A nanobody against a FeoA family protein from Halanaerobium

An arginine projects from a helix of this FeoA family protein from Halanaerobium, a positive charge at the edge of a site otherwise built largely from leucines, alanines and glutamines. The binder is a nanobody that covers this helix, the neighbouring strands and a loop of glycines and prolines. All structures and binding verdicts here come from computed interfaces, and none is measured.

Target sequence: MRENIIPLGLLPSGQKAKIVDNQSYGRGLLRRLEDLGLNIGTEIEVIAAGNPGPFLLAIQNQQVALGQNLAAKIMVKNKIY

Starting nanobody: QVQLVETGGGLVQAGGSLRLSCAASGSTSSVGMYGWFRQAPGKEREFVATIFWGSGSTYYADSVKGRFTISRDNGKNMVYLQMHSLKPEDTAIYYCAAYRYYPRLEAYILDYWGQGTQVTVSS

A model of the two together, with the target as the first chain:
Amino acid sequence: MRENIIPLGLLPSGQKAKIVDNQSYGRGLLRRLEDLGLNIGTEIEVIAAGNPGPFLLAIQNQQVALGQNLAAKIMVKNKIY
Amino acid sequence: QVQLVETGGGLVQAGGSLRLSCAASGSTSSVGMYGWFRQAPGKEREFVATIFWGSGSTYYADSVKGRFTISRDNGKNMVYLQMHSLKPEDTAIYYCAAYRYYPRLEAYILDYWGQGTQVTVSS
Repeated sequence: MRENIIPLGLLPSGQKAKIVDNQSYGRGLLRRLEDLGLNIGTEIEVIAAGNPGPFLLAIQNQQVALGQNLAAKIMVKNKIY
Repeated sequence: QVQLVETGGGLVQAGGSLRLSCAASGSTSSVGMYGWFRQAPGKEREFVATIFWGSGSTYYADSVKGRFTISRDNGKNMVYLQMHSLKPEDTAIYYCAAYRYYPRLEAYILDYWGQGTQVTVSS
């Protein structure tokens, strides 16, 4: 059960996931992830998965809304039982 | 830098209506989106609704869709939550929230919370 890595933008509301590393991340994207608190290994929860509306995330004690373009670039893995 | 003050909470019978208000003050020009969250006793704080300040586009949690309406008055820096068909399950502290827009990040970050206002729905 290894193939749970998908773009953040494809997660449904209520889903929990963990940010994972990706070879296609550039230095600029990695810096944006750090500034948003979306570091590799961080657990997130999708609060609302809007399209075209905001993609709302809960990260520890922070709430962040992302546009669809950024949400499509961030890779996550679902929690596995 | 941004203060949010909620008003309009109270006790209401099931099936009733209530309107919450949130007054925003301070350096509000950086705020790109407002929202409402709620927290019931013993539960995690949950999303209720958001509104984009510029466009007025709105988004709702499934549990309140069709019953609650978020709206704004740009000239007064006010955000409202009109609640209809209230249920006991809607009992919670309701918080106004403000997201600052960060153009470099292409993201909105929730930087400000209000103090909350209690809504109690009796059966």

Residues are numbered sequentially along each chain, not by an antibody scheme. Substitutions are always in the binder, and each candidate is made from the parent sequence, the best design up to that point.

The first candidate is Y59L/D111N. Y59, in CDR2, rests on the target's G50 and P54, while D111, in CDR3, grazes its Q62. The variant looks like a far better binder than the parent sequence in the prediction, and both substitutions are kept. L59 settles against target A48, A49 and L56, and N111 makes no steady contact. A branched aliphatic side chain plausibly suits this nonpolar patch, although the removal of a charge may also contribute.

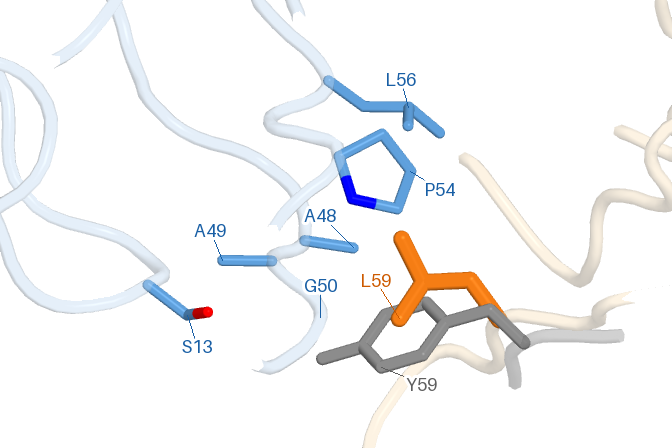
Y59L near target A48, A49 and L56, with the old side chain gray, the new one orange and target residues blue. Only one of the repeated predictions is pictured each time, with dashes for its possible hydrogen bonds; a bond that most other predictions lack is treated as absent in the text.

L59Y/L105R restores the tyrosine and replaces a CDR3 leucine that lies against the target helix at R32, D35 and L36. Per the model, the pair probably lowers affinity sharply. No reliable pose emerges, so any reason is conjecture, but it gives up two leucine contacts and may bring a positive charge near target R32.

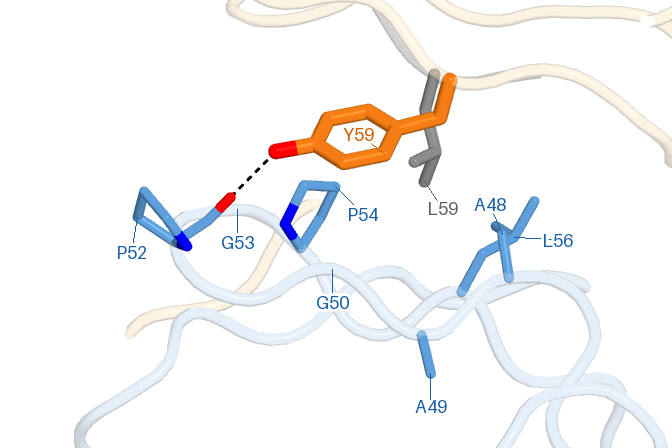
L59Y with target A48, A49, P54 and L56.

L59A/Y108K shortens the same CDR2 leucine and replaces Y108, which lies on target A65 and shares a main-chain hydrogen bond with it. According to the prediction, the binder becomes much worse at holding the target. The model cannot place it with confidence; alanine may be too short to fill the leucine's space.

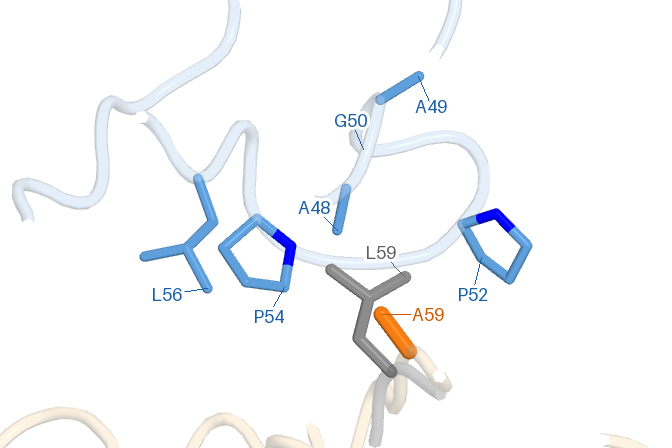
L59A with target A48, A49 and L56.

A107G/L110I alters two CDR3 residues: A107 touches target L36, and L110 lies against target Q63, their backbones hydrogen bonded. Predicted binding is far weaker than that of the parent sequence, again without a dependable pose. Glycine's flexibility and isoleucine's branching near the backbone could each unsettle the loop.

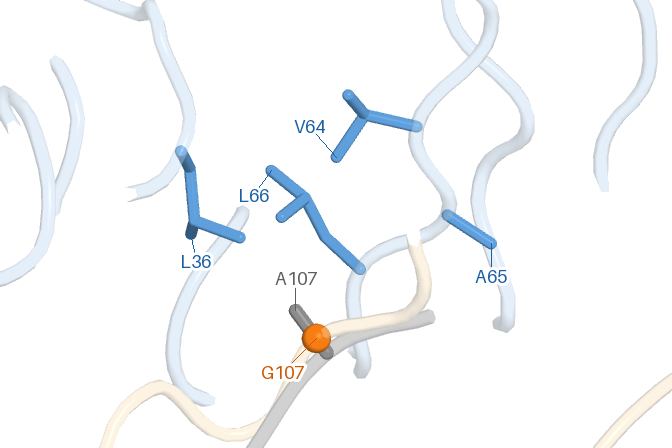
A107G with target L36, V64, A65 and L66.

F52P/E106R removes a CDR2 ring that rests on target P54 and a CDR3 glutamate that forms a salt bridge with target R32. With these substitutions the complex is expected to be more stable, and both are carried forward. The new proline has no steady contact, R106 sits near the like charge of R32, and binder M33 slips from target A65. These contacts do not explain the gain.

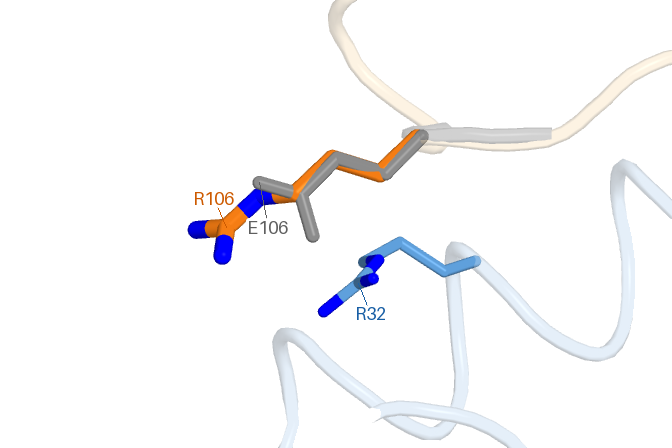
E106R beside target R32.

L59Y/A107G changes the leucine now lying on target A48, A49 and P54, and the alanine on target L36. The modelled variant looks like a much worse binder than the parent sequence. No trustworthy pose is found. Each substitution has already appeared in a losing pair, but neither is tested alone.

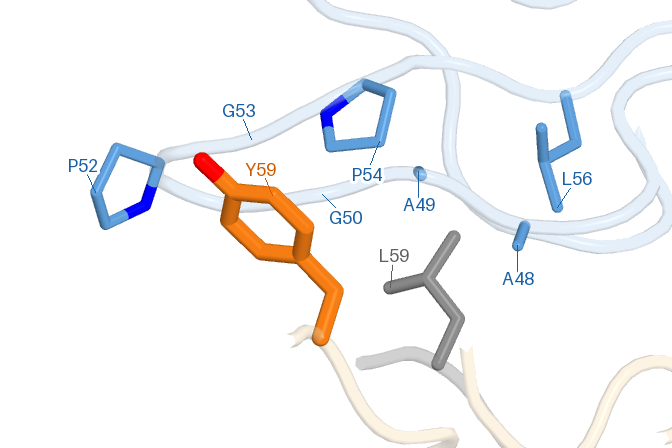
L59Y with target A48, A49, G50 and P54.

S57I/L59H stays within CDR2, replacing a serine that brushes target P54 and the leucine on target A48, A49 and P54. Per the model, it probably reduces affinity greatly. The pose is uncertain, though a polar imidazole seems a poor match for the leucine's nonpolar patch.

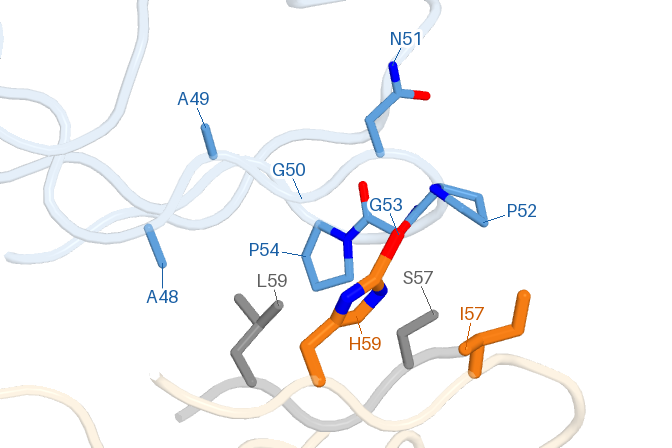
L59H and S57I with target A48, A49, G53 and P54.

M33L/Y108S replaces a CDR1 methionine in faint contact with target L56 and A65, along with the tyrosine lying on A65. According to the prediction, the binder holds the target better, and this becomes the parent sequence. S108 keeps the main-chain bond to A65, L33 now packs against that alanine, and binder S57 gains a hydrogen bond to the backbone of target G53. Losing the ring may let the binder seat more closely.

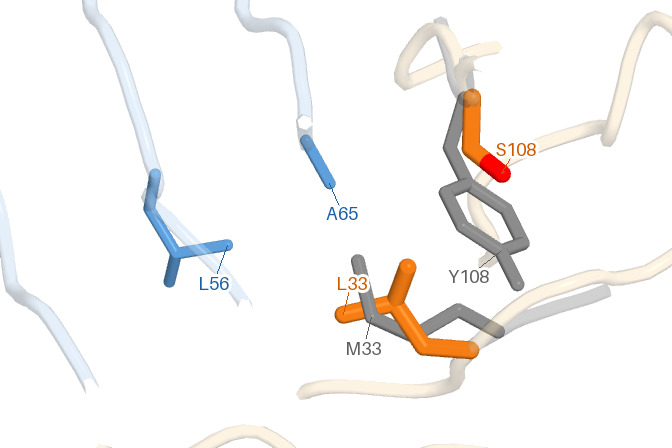
Y108S and M33L with target L56 and A65.

L33W/S57L enlarges both the leucine on target A65 and the serine bonded to target G53. Binding is computed to be far weaker than that of the parent sequence. W33 reaches target P54 as well as A65, but L57 only skims the target loop. Leucine has no hydroxyl to offer, and the added bulk probably fits poorly.

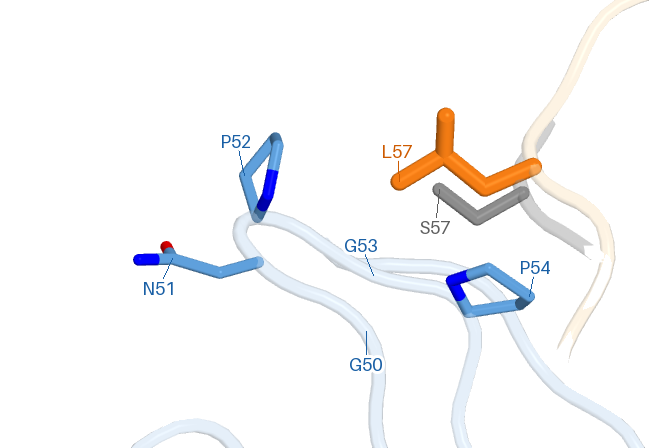
S57L with target N51, G53 and P54.

S57H/L105Y replaces that serine and the helix-facing leucine, which also hydrogen bonds through the backbone to target R32. The complex is expected to be much less stable. H57 rests on target P52 without the G53 bond, Y105 keeps D35 and L36 but loses R32, and binder Y99 leaves target V64. Two hydrogen bonds disappear, a plausible cause.

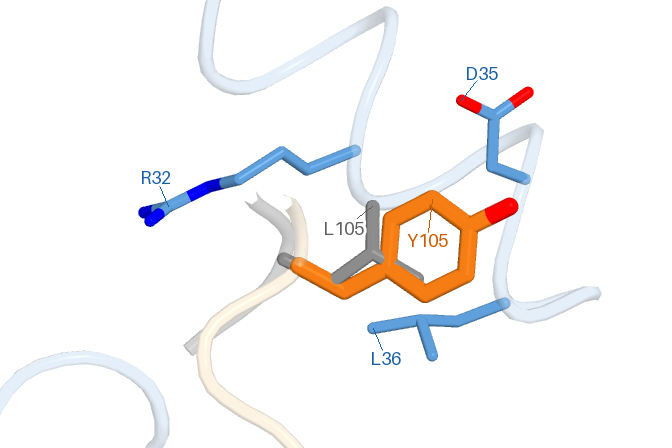
L105Y with target R32, D35 and L36.

P52L/L105Y changes the binder's CDR2 proline, which has no steady target contact, and again the leucine on the helix. In the model it looks like a far worse binder than the parent sequence. Y105 retains the helix contacts this time and L52 reaches target P54, but the binder's S57 loses its bond, T50 leaves target L56 and Y99 leaves target V64. The proline may help by shaping CDR2.

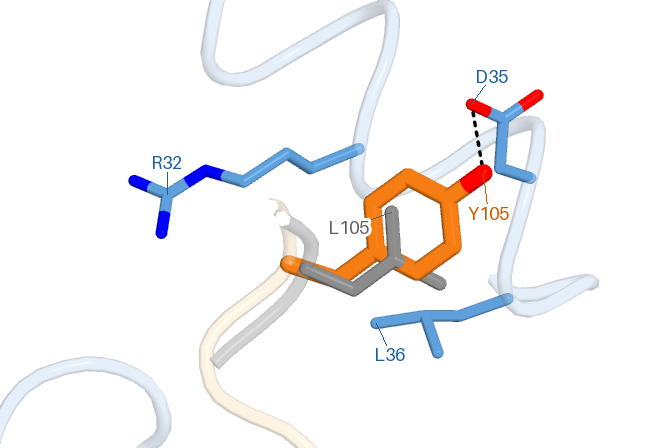
L105Y against the target helix at R32, D35 and L36.

S57T/L105I makes conservative changes to the serine bonded to target G53 and the leucine on the helix. Per the model, it probably lowers affinity. I105 keeps the same partners, whereas T57 only brushes G53 and target P54. Threonine has a hydroxyl, but its extra methyl may spoil the bonding geometry.

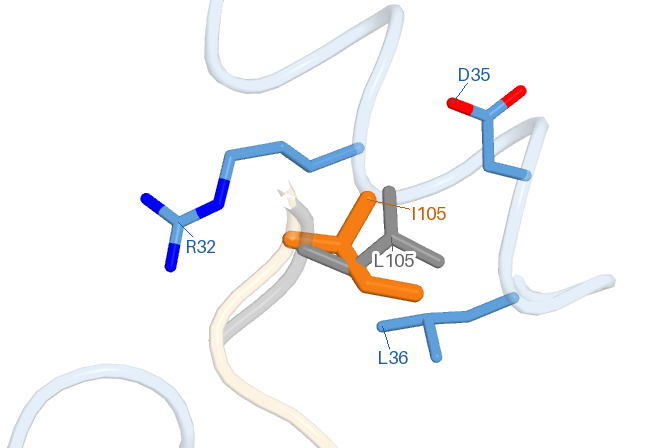
L105I with target R32, D35 and L36.

S108N/I109M replaces the serine paired with target A65 and a CDR3 isoleucine that touches target L36 and Q62. According to the prediction, the binder's hold becomes much worse. N108 keeps the main-chain bond, but M109 shifts to target V64. Binder Y99 trades V64 for a hydrogen bond to target Q63, and binder L33 leaves A65, suggesting a less snug fit along the strand.

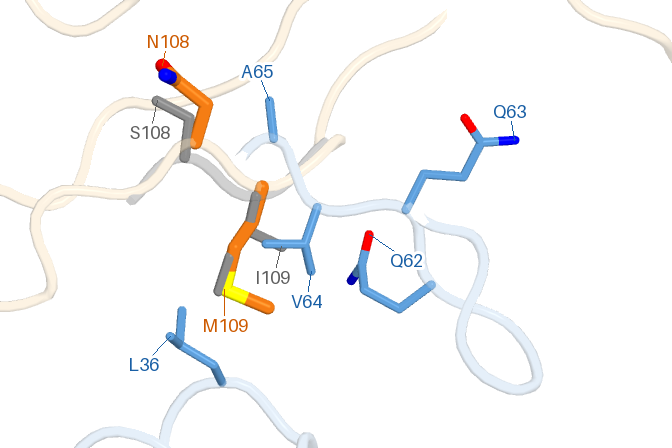
I109M and S108N with target L36, Q62, V64 and A65.

L105V/S108R shortens the leucine on the helix and lengthens the serine paired with target A65. Predicted binding is far weaker than that of the parent sequence. Both positions keep their partners, yet the binder's L33, T50 and S57 lose their hold on target A65, L56 and G53, respectively. The damage seems to spread through a shift of the binder.

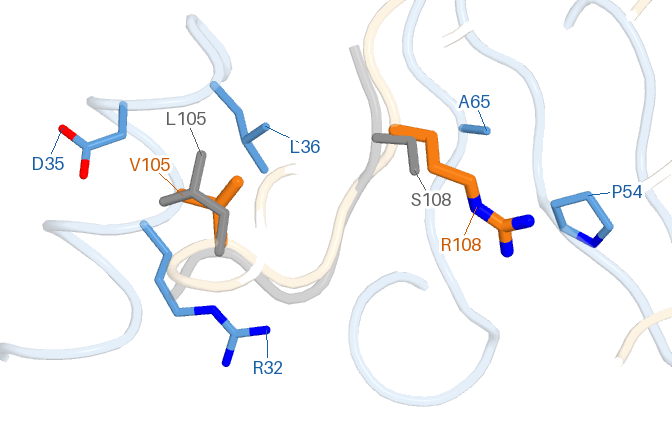
L105V and S108R with target R32, D35, L36 and A65.

L33R/A107G replaces the nonpolar side chains on target A65 and L36. The complex is expected to be less stable. R33 turns to target P54, G107 scarcely reaches L36, and the hydrogen bonds of binder S57 and L105 vanish. Even alanine's single methyl may help seat CDR3, though the arginine could equally be responsible.

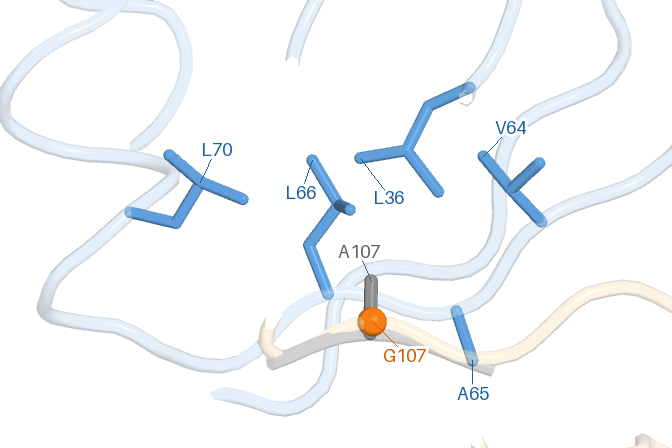
A107G with target L36, A65, L66 and L70.

S108K/I109M returns to the serine paired with target A65 and the isoleucine on target L36 and Q62. The modelled variant looks like a much worse binder than the parent sequence. K108 keeps the main-chain bond and M109 exchanges Q62 for target V64, while the binder's L33 and T50 lose their packing and S57 its hydrogen bond. A long side chain at 108 may displace them.

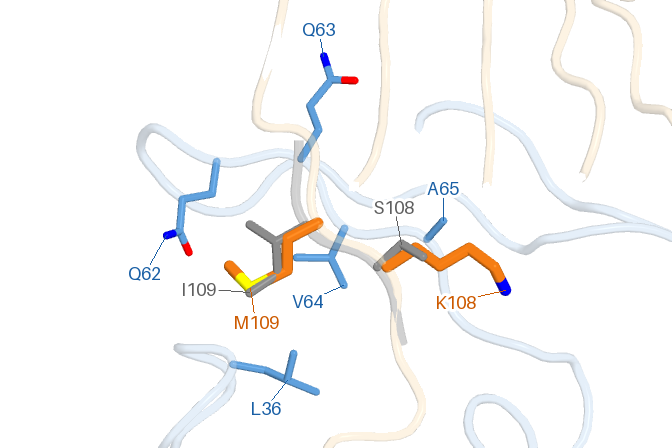
I109M and S108K with target L36, Q62, V64 and A65.

L59W/S108Y puts rings in place of the leucine on target A48, A49, P54 and L56 and the serine paired with target A65. Per the model, it probably cuts affinity steeply. W59 keeps both alanines but exchanges P54 and L56 for target G50. Y108 covers A65 as binder L33 leaves it, suggesting that the two compete, and binder F37 loses target Q63.

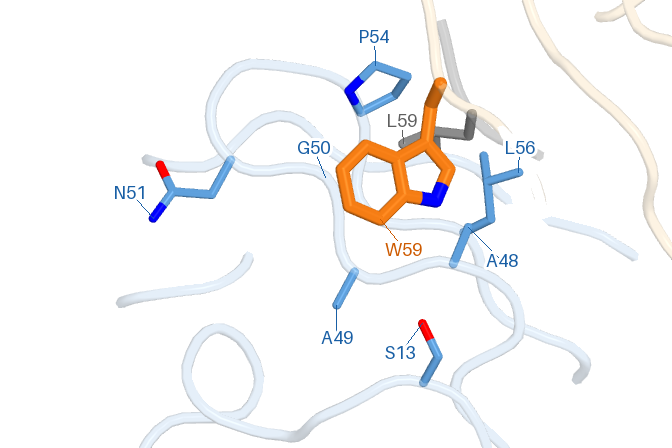
L59W with target A48, A49, G50, P54 and L56.

W53T/L59Y changes a CDR2 tryptophan with no steady target contact and the same leucine. According to the prediction, the binder is worse at holding the target. T53 makes no lasting contact either. Y59 hydrogen bonds to the backbone of target A49 but misses P54 and L56, and binder S57 loses its bond. The new polar contact apparently does not make up for such losses.

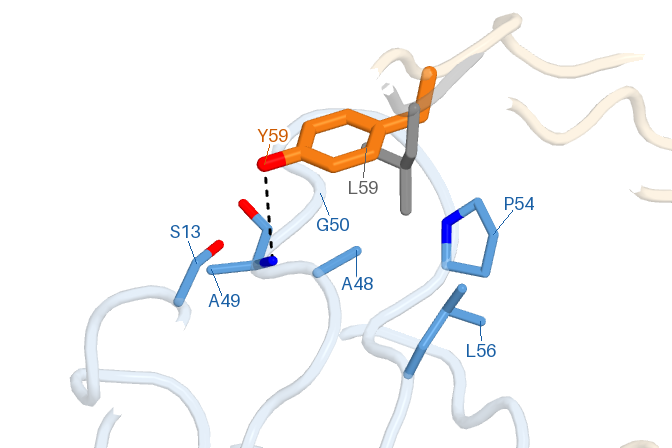
L59Y with target A48, A49, G50 and L56.

Y99H/I109V shrinks a CDR3 tyrosine on target V64 and A65 and the isoleucine on target L36 and Q62. Computed binding is weaker than that of the parent sequence. H99 moves to target L56, which the binder's T50 and L59 leave, and V109 retains only Q62. The smaller side chains probably leave nonpolar surface uncovered.

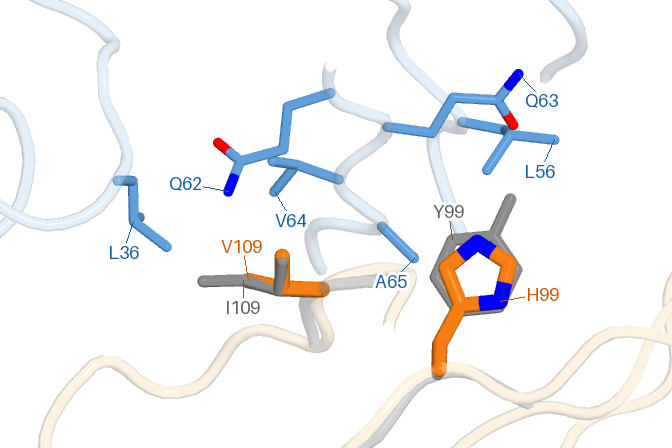
I109V and Y99H with target L36, L56, Q62, V64 and A65.

The best design overall carries M33L/F52P/Y59L/E106R/Y108S/D111N. It has a confidently modelled interface and is predicted to bind far better than the starting nanobody.

Final sequence: QVQLVETGGGLVQAGGSLRLSCAASGSTSSVGLYGWFRQAPGKEREFVATIPWGSGSTLYADSVKGRFTISRDNGKNMVYLQMHSLKPEDTAIYYCAAYRYYPRLRASILNYWGQGTQVTVSS

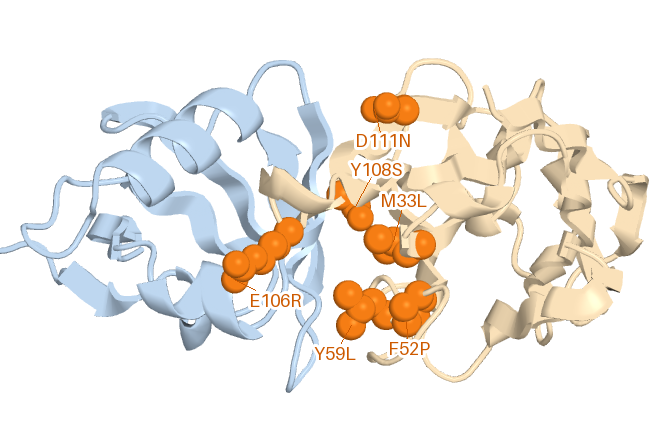
The whole final complex, with the target pale blue, the binder pale orange and side chains that differ from the start shown as orange spheres.

The predictions favor a binder whose CDR3 pairs its backbone with the target strand, S108 to A65 and L110 to Q63, while L105, A107 and I109 cover target L36. Binder L33 and Y99 close around target A65, and the framework's F37 and F47 rest on target Q63 and on I47, A48 and L56, respectively. In CDR2, the favored residues are leucine at 59, for the patch around target A48, A49 and L56, and serine at 57, for the backbone of target G53. Binder R104 forms a salt bridge with target D35, but a salt bridge to target R32 appears dispensable.

Because substitutions come in pairs, these preferences remain inferences. The predictions disfavor rings or alanine at 59, anything larger than serine at 57 or 108, tryptophan or arginine at 33, glycine at 107, and the replacements tried for L105 and I109. Overall, they favor closely fitting aliphatic side chains and small residues that leave room for backbone hydrogen bonds.